Biochemist: The target is primosomal replication protein N: MNQRNHFLVEGHLLITDTVRHTPAGIAMIEGWIIHQSEQGEAGLQRKIDCEMPFVALGEICEKLLKTPSKQNIKCKGFLAARSSKYRQSMVLHITAFEYLN

The starting antibody Fv has heavy (HC) and light (LC) chains, each numbered sequentially: VH: DVQLQESGPSLVKPSQTLSLTCSVTGDSIGLNSWSWIRKFPGNRLEYMGFVRYDGLIYYNPSLKSRISITRDTSKNQYYLDLNSVTTEDTATYYCANDRYGYWGQGTLVTVSA VL: DIVLTQSPATLSVTPGNSVSLSCRASQSVDVNLHWYQQKSHESPRLLIKYDWIRESGIPSRFSGSGSGTDFTLSINSVETEDFGMYFCQQVKNYTGTFGGGTKLEIK

Predicted structure:
């Protein structure tokens, strides 16, 4: 069984940690997507301000490292727990992105 | 809301170990990074080190031979031990999550004979 | 070691006027710079994180700018509650250092 897990979010790129590598040697970075929007919910308009935590691995990590700080991007990926120990602490795994302007 | 509170002795003799506890409410210390920062007389701030959610520990190099930061996630507390103190270690000690801007109220520790 | 130099050491201002506080790093920290306010007998209060991001609950009269080595905290229309000490902190990698501070006082 393979349940859907797809996220799309836009915001400004902020990489907070120095690049590191997984035990398998795959490049990895962490950071935030700084997001601001207005959303309709329950008949009301709400202003949303949040810093979405993300990780990026492999080729996408290398592409993000070449992206200027503060660049506005459109991110695609999936949500996952930070670890098996902290299964309610979620992070966005970015698998694709493109510049916005 | 996240709250941090420092506890420990206010007076420590030279050559002893300064031991402080930070108690955290409103968040799990296993999910974030938690630091110790001190403020000397004269308003100079010094970053002492941190413990990260995955167990990574980082110490200010100037303190590396004397400092230990540990945690107990079951008590939601983390700790500072500073060995071999001198009067130069007199300061207000803060526990903090500087990623989110949460600081404890601070505790003044005086090192005096 | 990254050294942060804050200037001026003291800044006197009449409420209602605008001010800018400077923090210069001895080497580039990119956007890895935070700004704090500390009033007498209080804990530091994070104002701006990562160069430009205003912390939640901080009034919009506070703003940050800069990149690399030169950073500015701007306070538009200073209010009486804004007087106190202001510190910058670099957070490049995991070791932070603080600037020496700027005292904002009533003129």
């Amino acid at each position: 069984m393979n349940q859907r897990n797809h996220f799309l979010v836009e915001g400004h790129l902020l990489i907070t940690d120095t690049v590191r590598h997984t035990p398998a040697g795959i490049a990895m970075i962490e950071g935030w997507i700084i997001h601001q929007s207005e959303q309709g919910e329950a008949g009301l308009q709400r202003k949303i301000d949040c810093e979405m935590p993300f990780v990026a691995l492999g080729e996408i990590c290398e592409k993000l490292l070449k992206t200027p700080s503060k660049q506005n991007i459109k991110c695609k990926g999936f949500l996952a727990a930070r670890s098996s120990k902290y299964r309610q602490s979620m992070v966005l795994h970015i698998t694709a992105f493109e510049y916005l302007n | 809301d996240v709250q941090l509170q420092e506890s420990g002795p206010s007076l420590v003799k030279p050559s002893q170990t300064l031991s402080l506890t930070c108690s955290v409410t409103g968040d799990s210390i296993g999910l974030n990074s938690w630091s110790w920062i001190r403020k000397f007389p004269g308003n100079r701030l010094e970053y002492m080190g941190f413990v990260r959610y995955d167990g990574l520990i980082y110490y200010n190099p100037s303190l590396k031979s004397r400092i230990s930061i540990t945690r107990d996630t079951s008590k939601n507390q983390y700790y500072l031990d500073l060995n071999s103190v001198t009067t130069e270690d007199t300061a207000t000690y803060y526990c903090a999550n500087d990623r989110y801007g949460y600081w404890g109220q601070g505790t003044l520790v005086t090192v005096s004979a | 070691d990254i050294v942060l130099t804050q200037s001026p050491a003291t800044l006197s201002v009449t409420p209602g006027n605008s001010v800018s506080l400077s923090c210069r790093a001895s080497q580039s920290v990119d956007v890895n710079l935070h700004w704090y306010q500390q009033k007498s007998h209080e804990s530091p209060r994070l104002l701006i994180k990562y160069d430009w991001i205003r912390e939640s609950g901080i009034p919009s009269r506070f703003s940050g700018s800069g990149s690399g080595t030169d950073f500015t905290l701007s306070i538009n229309s200073v209010e009486t509650e804004d007087f106190g000490m202001y510190f910058c902190q670099q957070v490049k990698n995991y070791t932070g250092t603080f600037g020496g501070g700027t005292k904002l006082e009533i003129k």

All structures and binding effects here are computed predictions awaiting experimental confirmation.

Is the mutant with LC D51E and W52E expected to bind worse than the start?

Structural biologist: Yes, far worse. Originally, LC D51 forms a salt bridge with target K70, and LC W52 rests against that lysine. The mutant cannot be placed reliably. Extra negative charge apparently cannot replace the short aspartate and aromatic ring together.

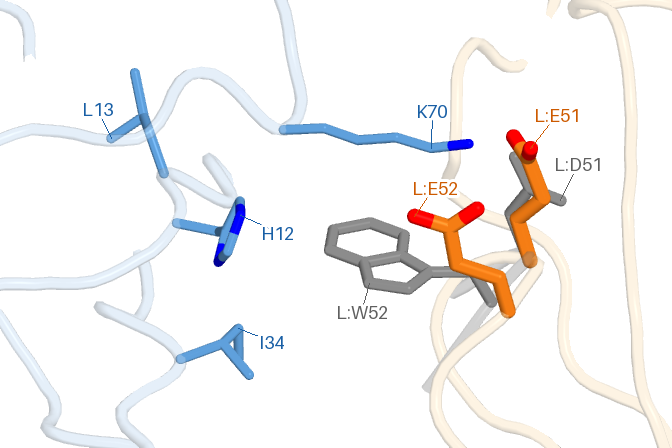
LC D51E and W52E, overlaid on the earlier pose near target H12, L13, I34 and K70, with old side chains gray, new ones orange and target residues blue. These views use one predicted model apiece and draw its polar contacts as dashes; the discussion ignores those that don't recur across predictions.

Biochemist: Consider HC G30A with LC V31I, I53L and Y94R. Do they raise, lower or preserve predicted binding?

Structural biologist: They lower it sharply. Beforehand, HC G30 grazes target Y86, while LC V31, I53 and Y94 lie against target S69, I34 and D17, respectively. No dependable arrangement emerges afterward, so the damaging change is unclear.

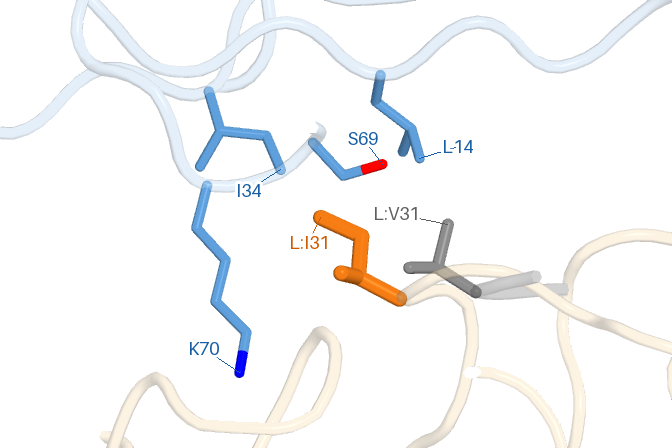
LC V31I beside target L14, I34, S69 and K70.

Biochemist: Say what LC Y50R does to the modelled interaction.

Structural biologist: It loosens it greatly. The tyrosine sits against target L14, T16 and W32, whereas the arginine mutant finds no convincing fit. This largely nonpolar patch probably suits a ring better than a flexible, charged side chain.

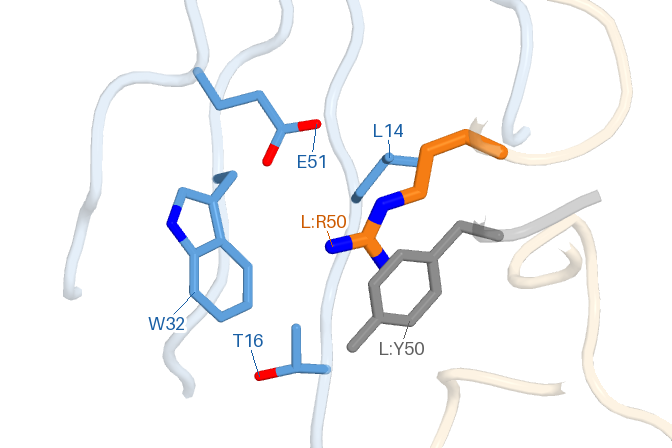
LC Y50R with target L14, T16, W32 and E51.

Biochemist: Are HC G30L and Y53K with LC D30T and Y94W harmful or helpful to the predicted complex?

Structural biologist: Very harmful. In the running best, HC Y53 hydrogen-bonds to target E30, and LC D30 to target S69. Disturbing those bonds could matter, as could added bulk near target Y86 and D17, but the mutant's placement is too uncertain to tell.

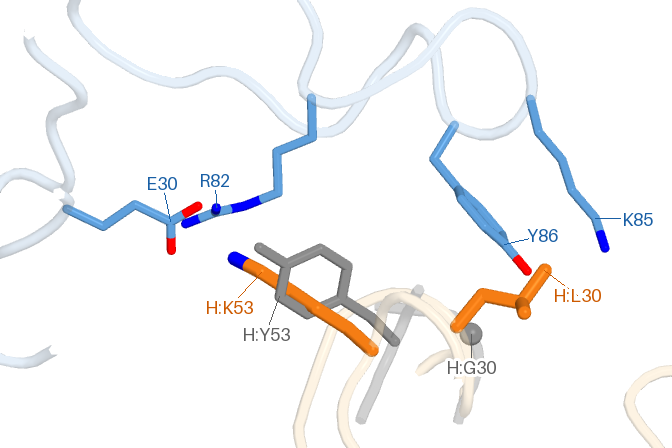
HC Y53K and G30L, overlaid on the earlier pose near target E30, R82, K85 and Y86.

Biochemist: Is the mutant with HC R52K and LC N32K predicted to bind worse?

Structural biologist: No, better, and it becomes the running best. HC K52 keeps the salt bridge to target D17 and adds one to E30, while leaning against target R20 despite their like charges. LC K32 skims target I15, T16 and D17, where asparagine skimmed only I15. HC Y53 also gains packing against target E30, and LC W52 against target L14. The added bridge plausibly helps, though neither change is tested alone.

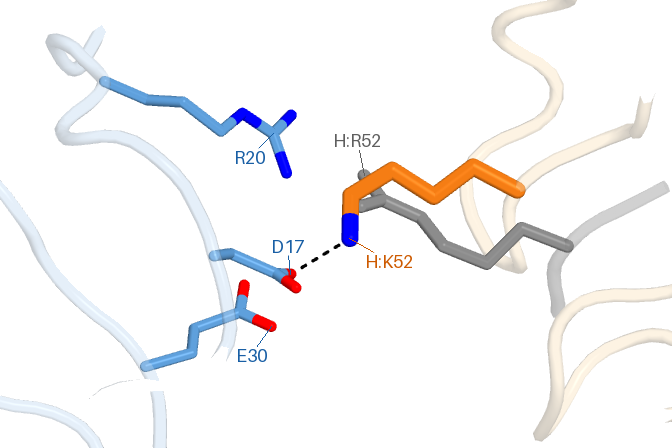
HC R52K among target D17, R20 and E30.

Biochemist: Consider LC K32R and Y50E. Does predicted binding rise, fall or hold?

Structural biologist: It falls steeply, leaving no trustworthy structure. LC K32 makes only glancing contacts, so I suspect the loss of LC Y50, whose ring against target L14 and W32 again gives way to a charge.

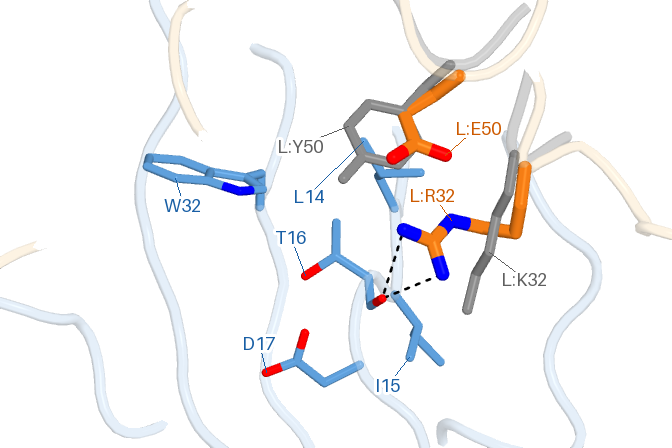
LC Y50E and K32R with target L14, I15, T16, D17 and W32.

Biochemist: Say what HC S28D, Y53F and L56S with LC D30E do to the computed interaction.

Structural biologist: They loosen it. HC D28 keeps serine's packing against target Y86 and adds a hydrogen bond. However, HC F53 lacks the hydroxyl for bonding to target E30, HC S56 loses a faint contact with target R20, and LC E30 loses the bond to target S69. Those losses seem to outweigh the gain.

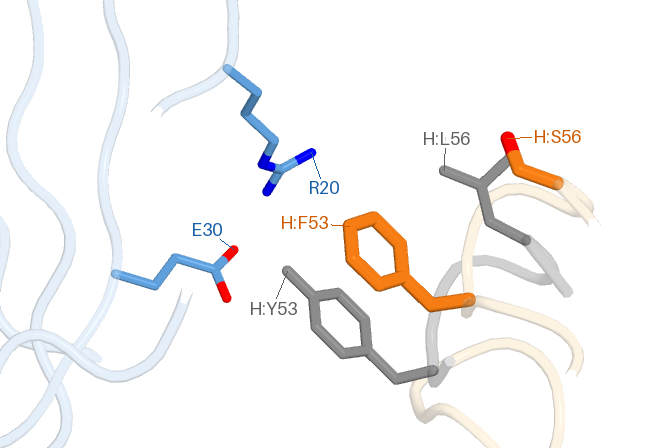
HC Y53F and L56S near target R20 and E30.

Biochemist: Are HC L56P and LC D30E harmful or helpful to the modelled complex?

Structural biologist: Harmful. The light touch on target R20 and the bond to target S69 disappear again, and LC W52 leaves target L14. Glutamate keeps aspartate's charge but may be too long for that hydrogen bond; proline could also distort its own loop.

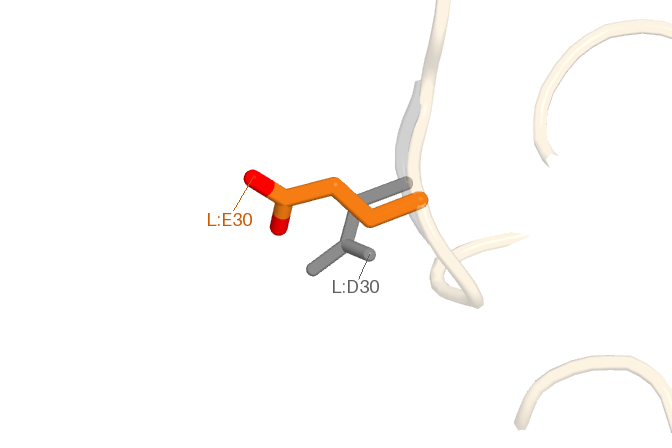
LC D30E, with the old binder overlaid on the new pose and no target residue close enough to draw.

Biochemist: Should we expect HC G30S, D54Y and L56I with LC K49P to bind worse?

Structural biologist: Yes, the prediction is far worse. HC Y54 trades a salt bridge with target R20 for packing, and HC I56 slips away from that arginine. LC P49 loses lysine's bridge to target E51 and only brushes W32. HC S30 settles against target Y86, and LC I53 against target W32 and E51, but this new packing apparently cannot repay the lost charge pairs.

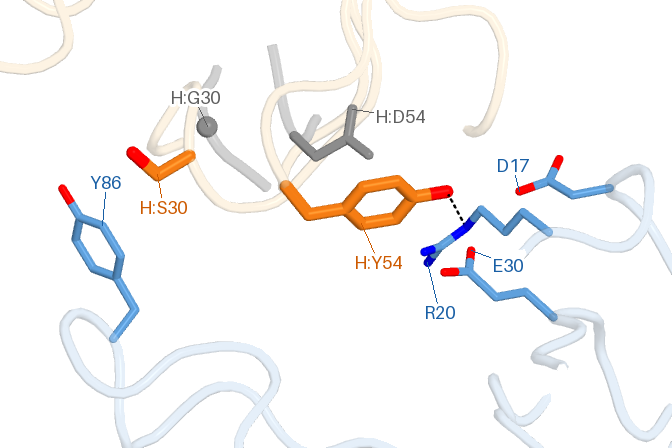
HC D54Y and G30S with target D17, R20, E30 and Y86.

Biochemist: Consider LC K49Y and Y50M. Do they raise, lower or preserve computed binding?

Structural biologist: They lower it greatly. Both original residues press against target W32, and LC K49, a framework residue, also pairs with target E51. The mutant has no reliable placement, suggesting that hydrophobic bulk alone is insufficient here.

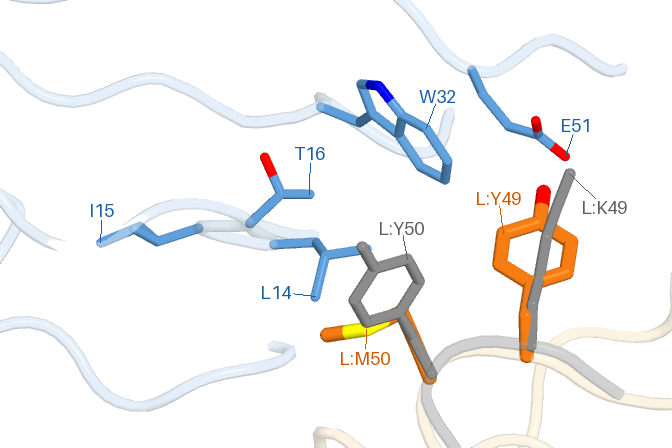
LC K49Y and Y50M, overlaid on the earlier pose near target L14, I15, T16, W32 and E51.

Biochemist: Say what HC R99Y does to the predicted interaction.

Structural biologist: It loosens it severely. In the running best, this CDR-H3 arginine forms a salt bridge with target D17. Neutral tyrosine cannot, which may explain why no clear binding arrangement emerges.

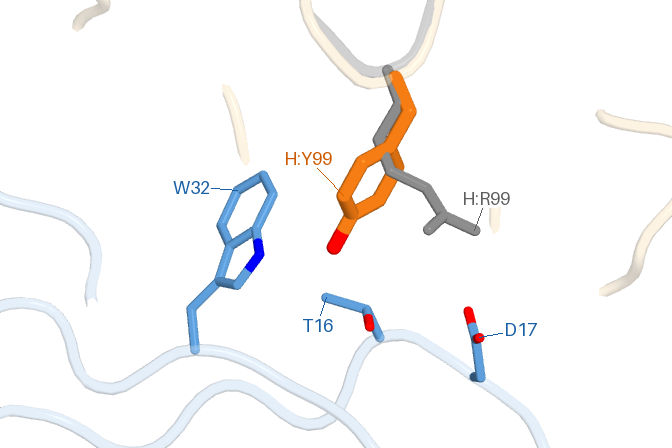
HC R99Y, overlaid on the earlier pose near target T16, D17 and W32.

Biochemist: Do HC Y53F, D54E and R99Y with LC D30G harm or help the predicted complex?

Structural biologist: They harm it badly, and the antibody sits differently. The hydrogen bonds to target E30 and S69 vanish, as do the replaced residues' salt bridges to target R20 and D17. HC Y99 merely grazes target D49. Those polar links probably help set the orientation.

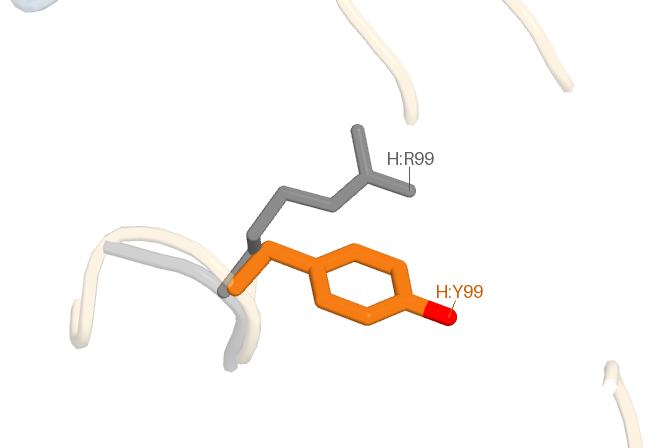
HC R99Y, with the old binder overlaid on the new pose and no target residue within drawing range.

Biochemist: Is the LC Y94N mutant predicted to bind worse?

Structural biologist: No, about equally, so the running best stays. By now LC Y94 only brushes target T18, as does asparagine, suggesting that the ring matters little. HC Y100 loses its packing against target W32 without evident cost.

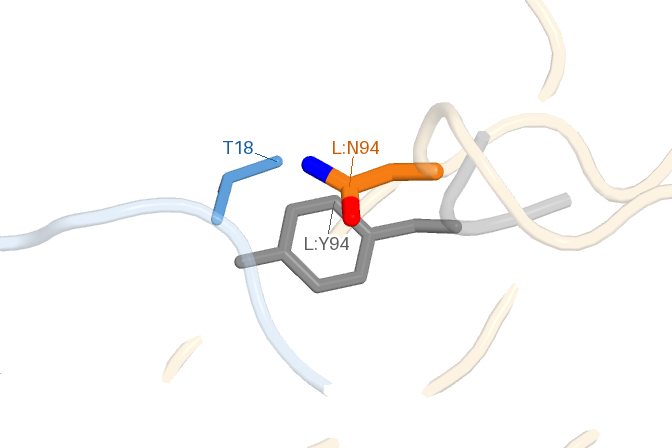
LC Y94N beside target T18.

Biochemist: Consider LC T95S. Does it raise, lower or preserve expected binding?

Structural biologist: It raises it, and the change is kept. Neither threonine nor serine at this CDR-L3 position touches the target consistently, so the contacts do not explain the gain.

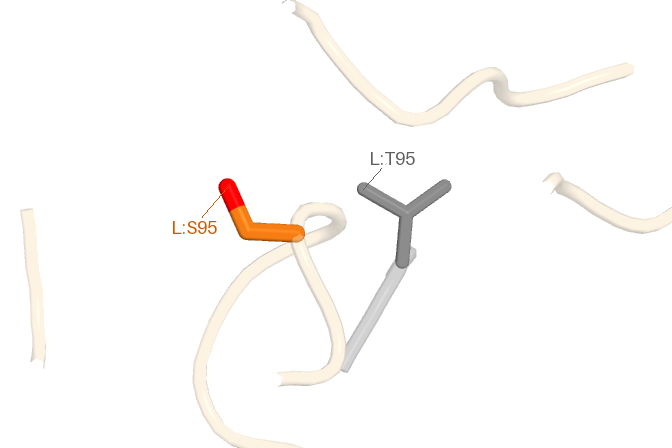
LC T95S, with the old binder overlaid on the new pose and no target residue near enough to show.

Biochemist: Say what HC L31V, D98R and R99Y with LC K92Y do to the modelled interaction.

Structural biologist: They tighten it and are carried forward. HC R98 forms a salt bridge with target D17, where aspartate made no lasting contact. HC R99 only grazes target W32 by this stage, and tyrosine packs against it. HC V31 keeps leucine's contact with target Y86 and adds S89, while LC W52 gains target I34. LC position 92 has no stable contact either way. HC R98 may make the previously harmful tyrosine acceptable by supplying the positive charge, but no change can be credited alone.

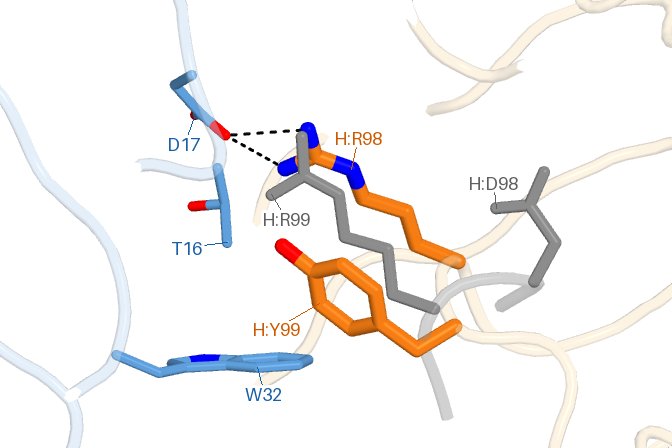
HC D98R and R99Y with target T16, D17 and W32.

Biochemist: Which design is best overall?

Structural biologist: That one, predicted to bind far better than the start, with a confidently modelled interface. It carries HC L31V, R52K, D98R and R99Y with LC N32K, K92Y and T95S: VH: DVQLQESGPSLVKPSQTLSLTCSVTGDSIGVNSWSWIRKFPGNRLEYMGFVKYDGLIYYNPSLKSRISITRDTSKNQYYLDLNSVTTEDTATYYCANRYYGYWGQGTLVTVSA VL: DIVLTQSPATLSVTPGNSVSLSCRASQSVDVKLHWYQQKSHESPRLLIKYDWIRESGIPSRFSGSGSGTDFTLSINSVETEDFGMYFCQQVYNYSGTFGGGTKLEIK

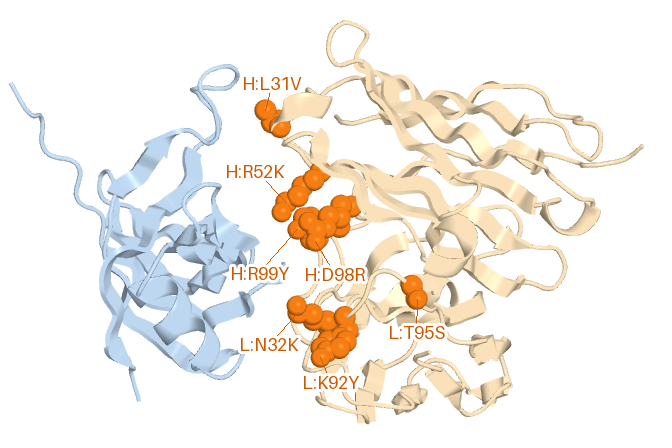
The final complex, with the target pale blue, the binder pale orange and side chains differing from the start as orange spheres.

Biochemist: What does this target want from a binder?

Structural biologist: The predictions favor aromatic packing surrounded by matched charges. LC Y50 and HC Y99 cover target W32, LC W52 and I53 meet target I34, and a small hydrophobic HC V31 lies against target Y86. Positive side chains suit HC 52 for target D17 and E30, HC 98 for target D17, and LC 49 for target E51. Aspartates suit HC 54 and LC 51, facing target R20 and K70. HC Y53 supplies hydrogen bonds to target E30 and R82, and LC D30 to target S69.

The predictions disfavor a charge at LC 50, and tyrosine at HC 99 without a neighboring arginine. Judging from combined changes, they also argue against removing the HC Y53 hydroxyl, lengthening the contacting aspartates, or trading salt bridges for packing.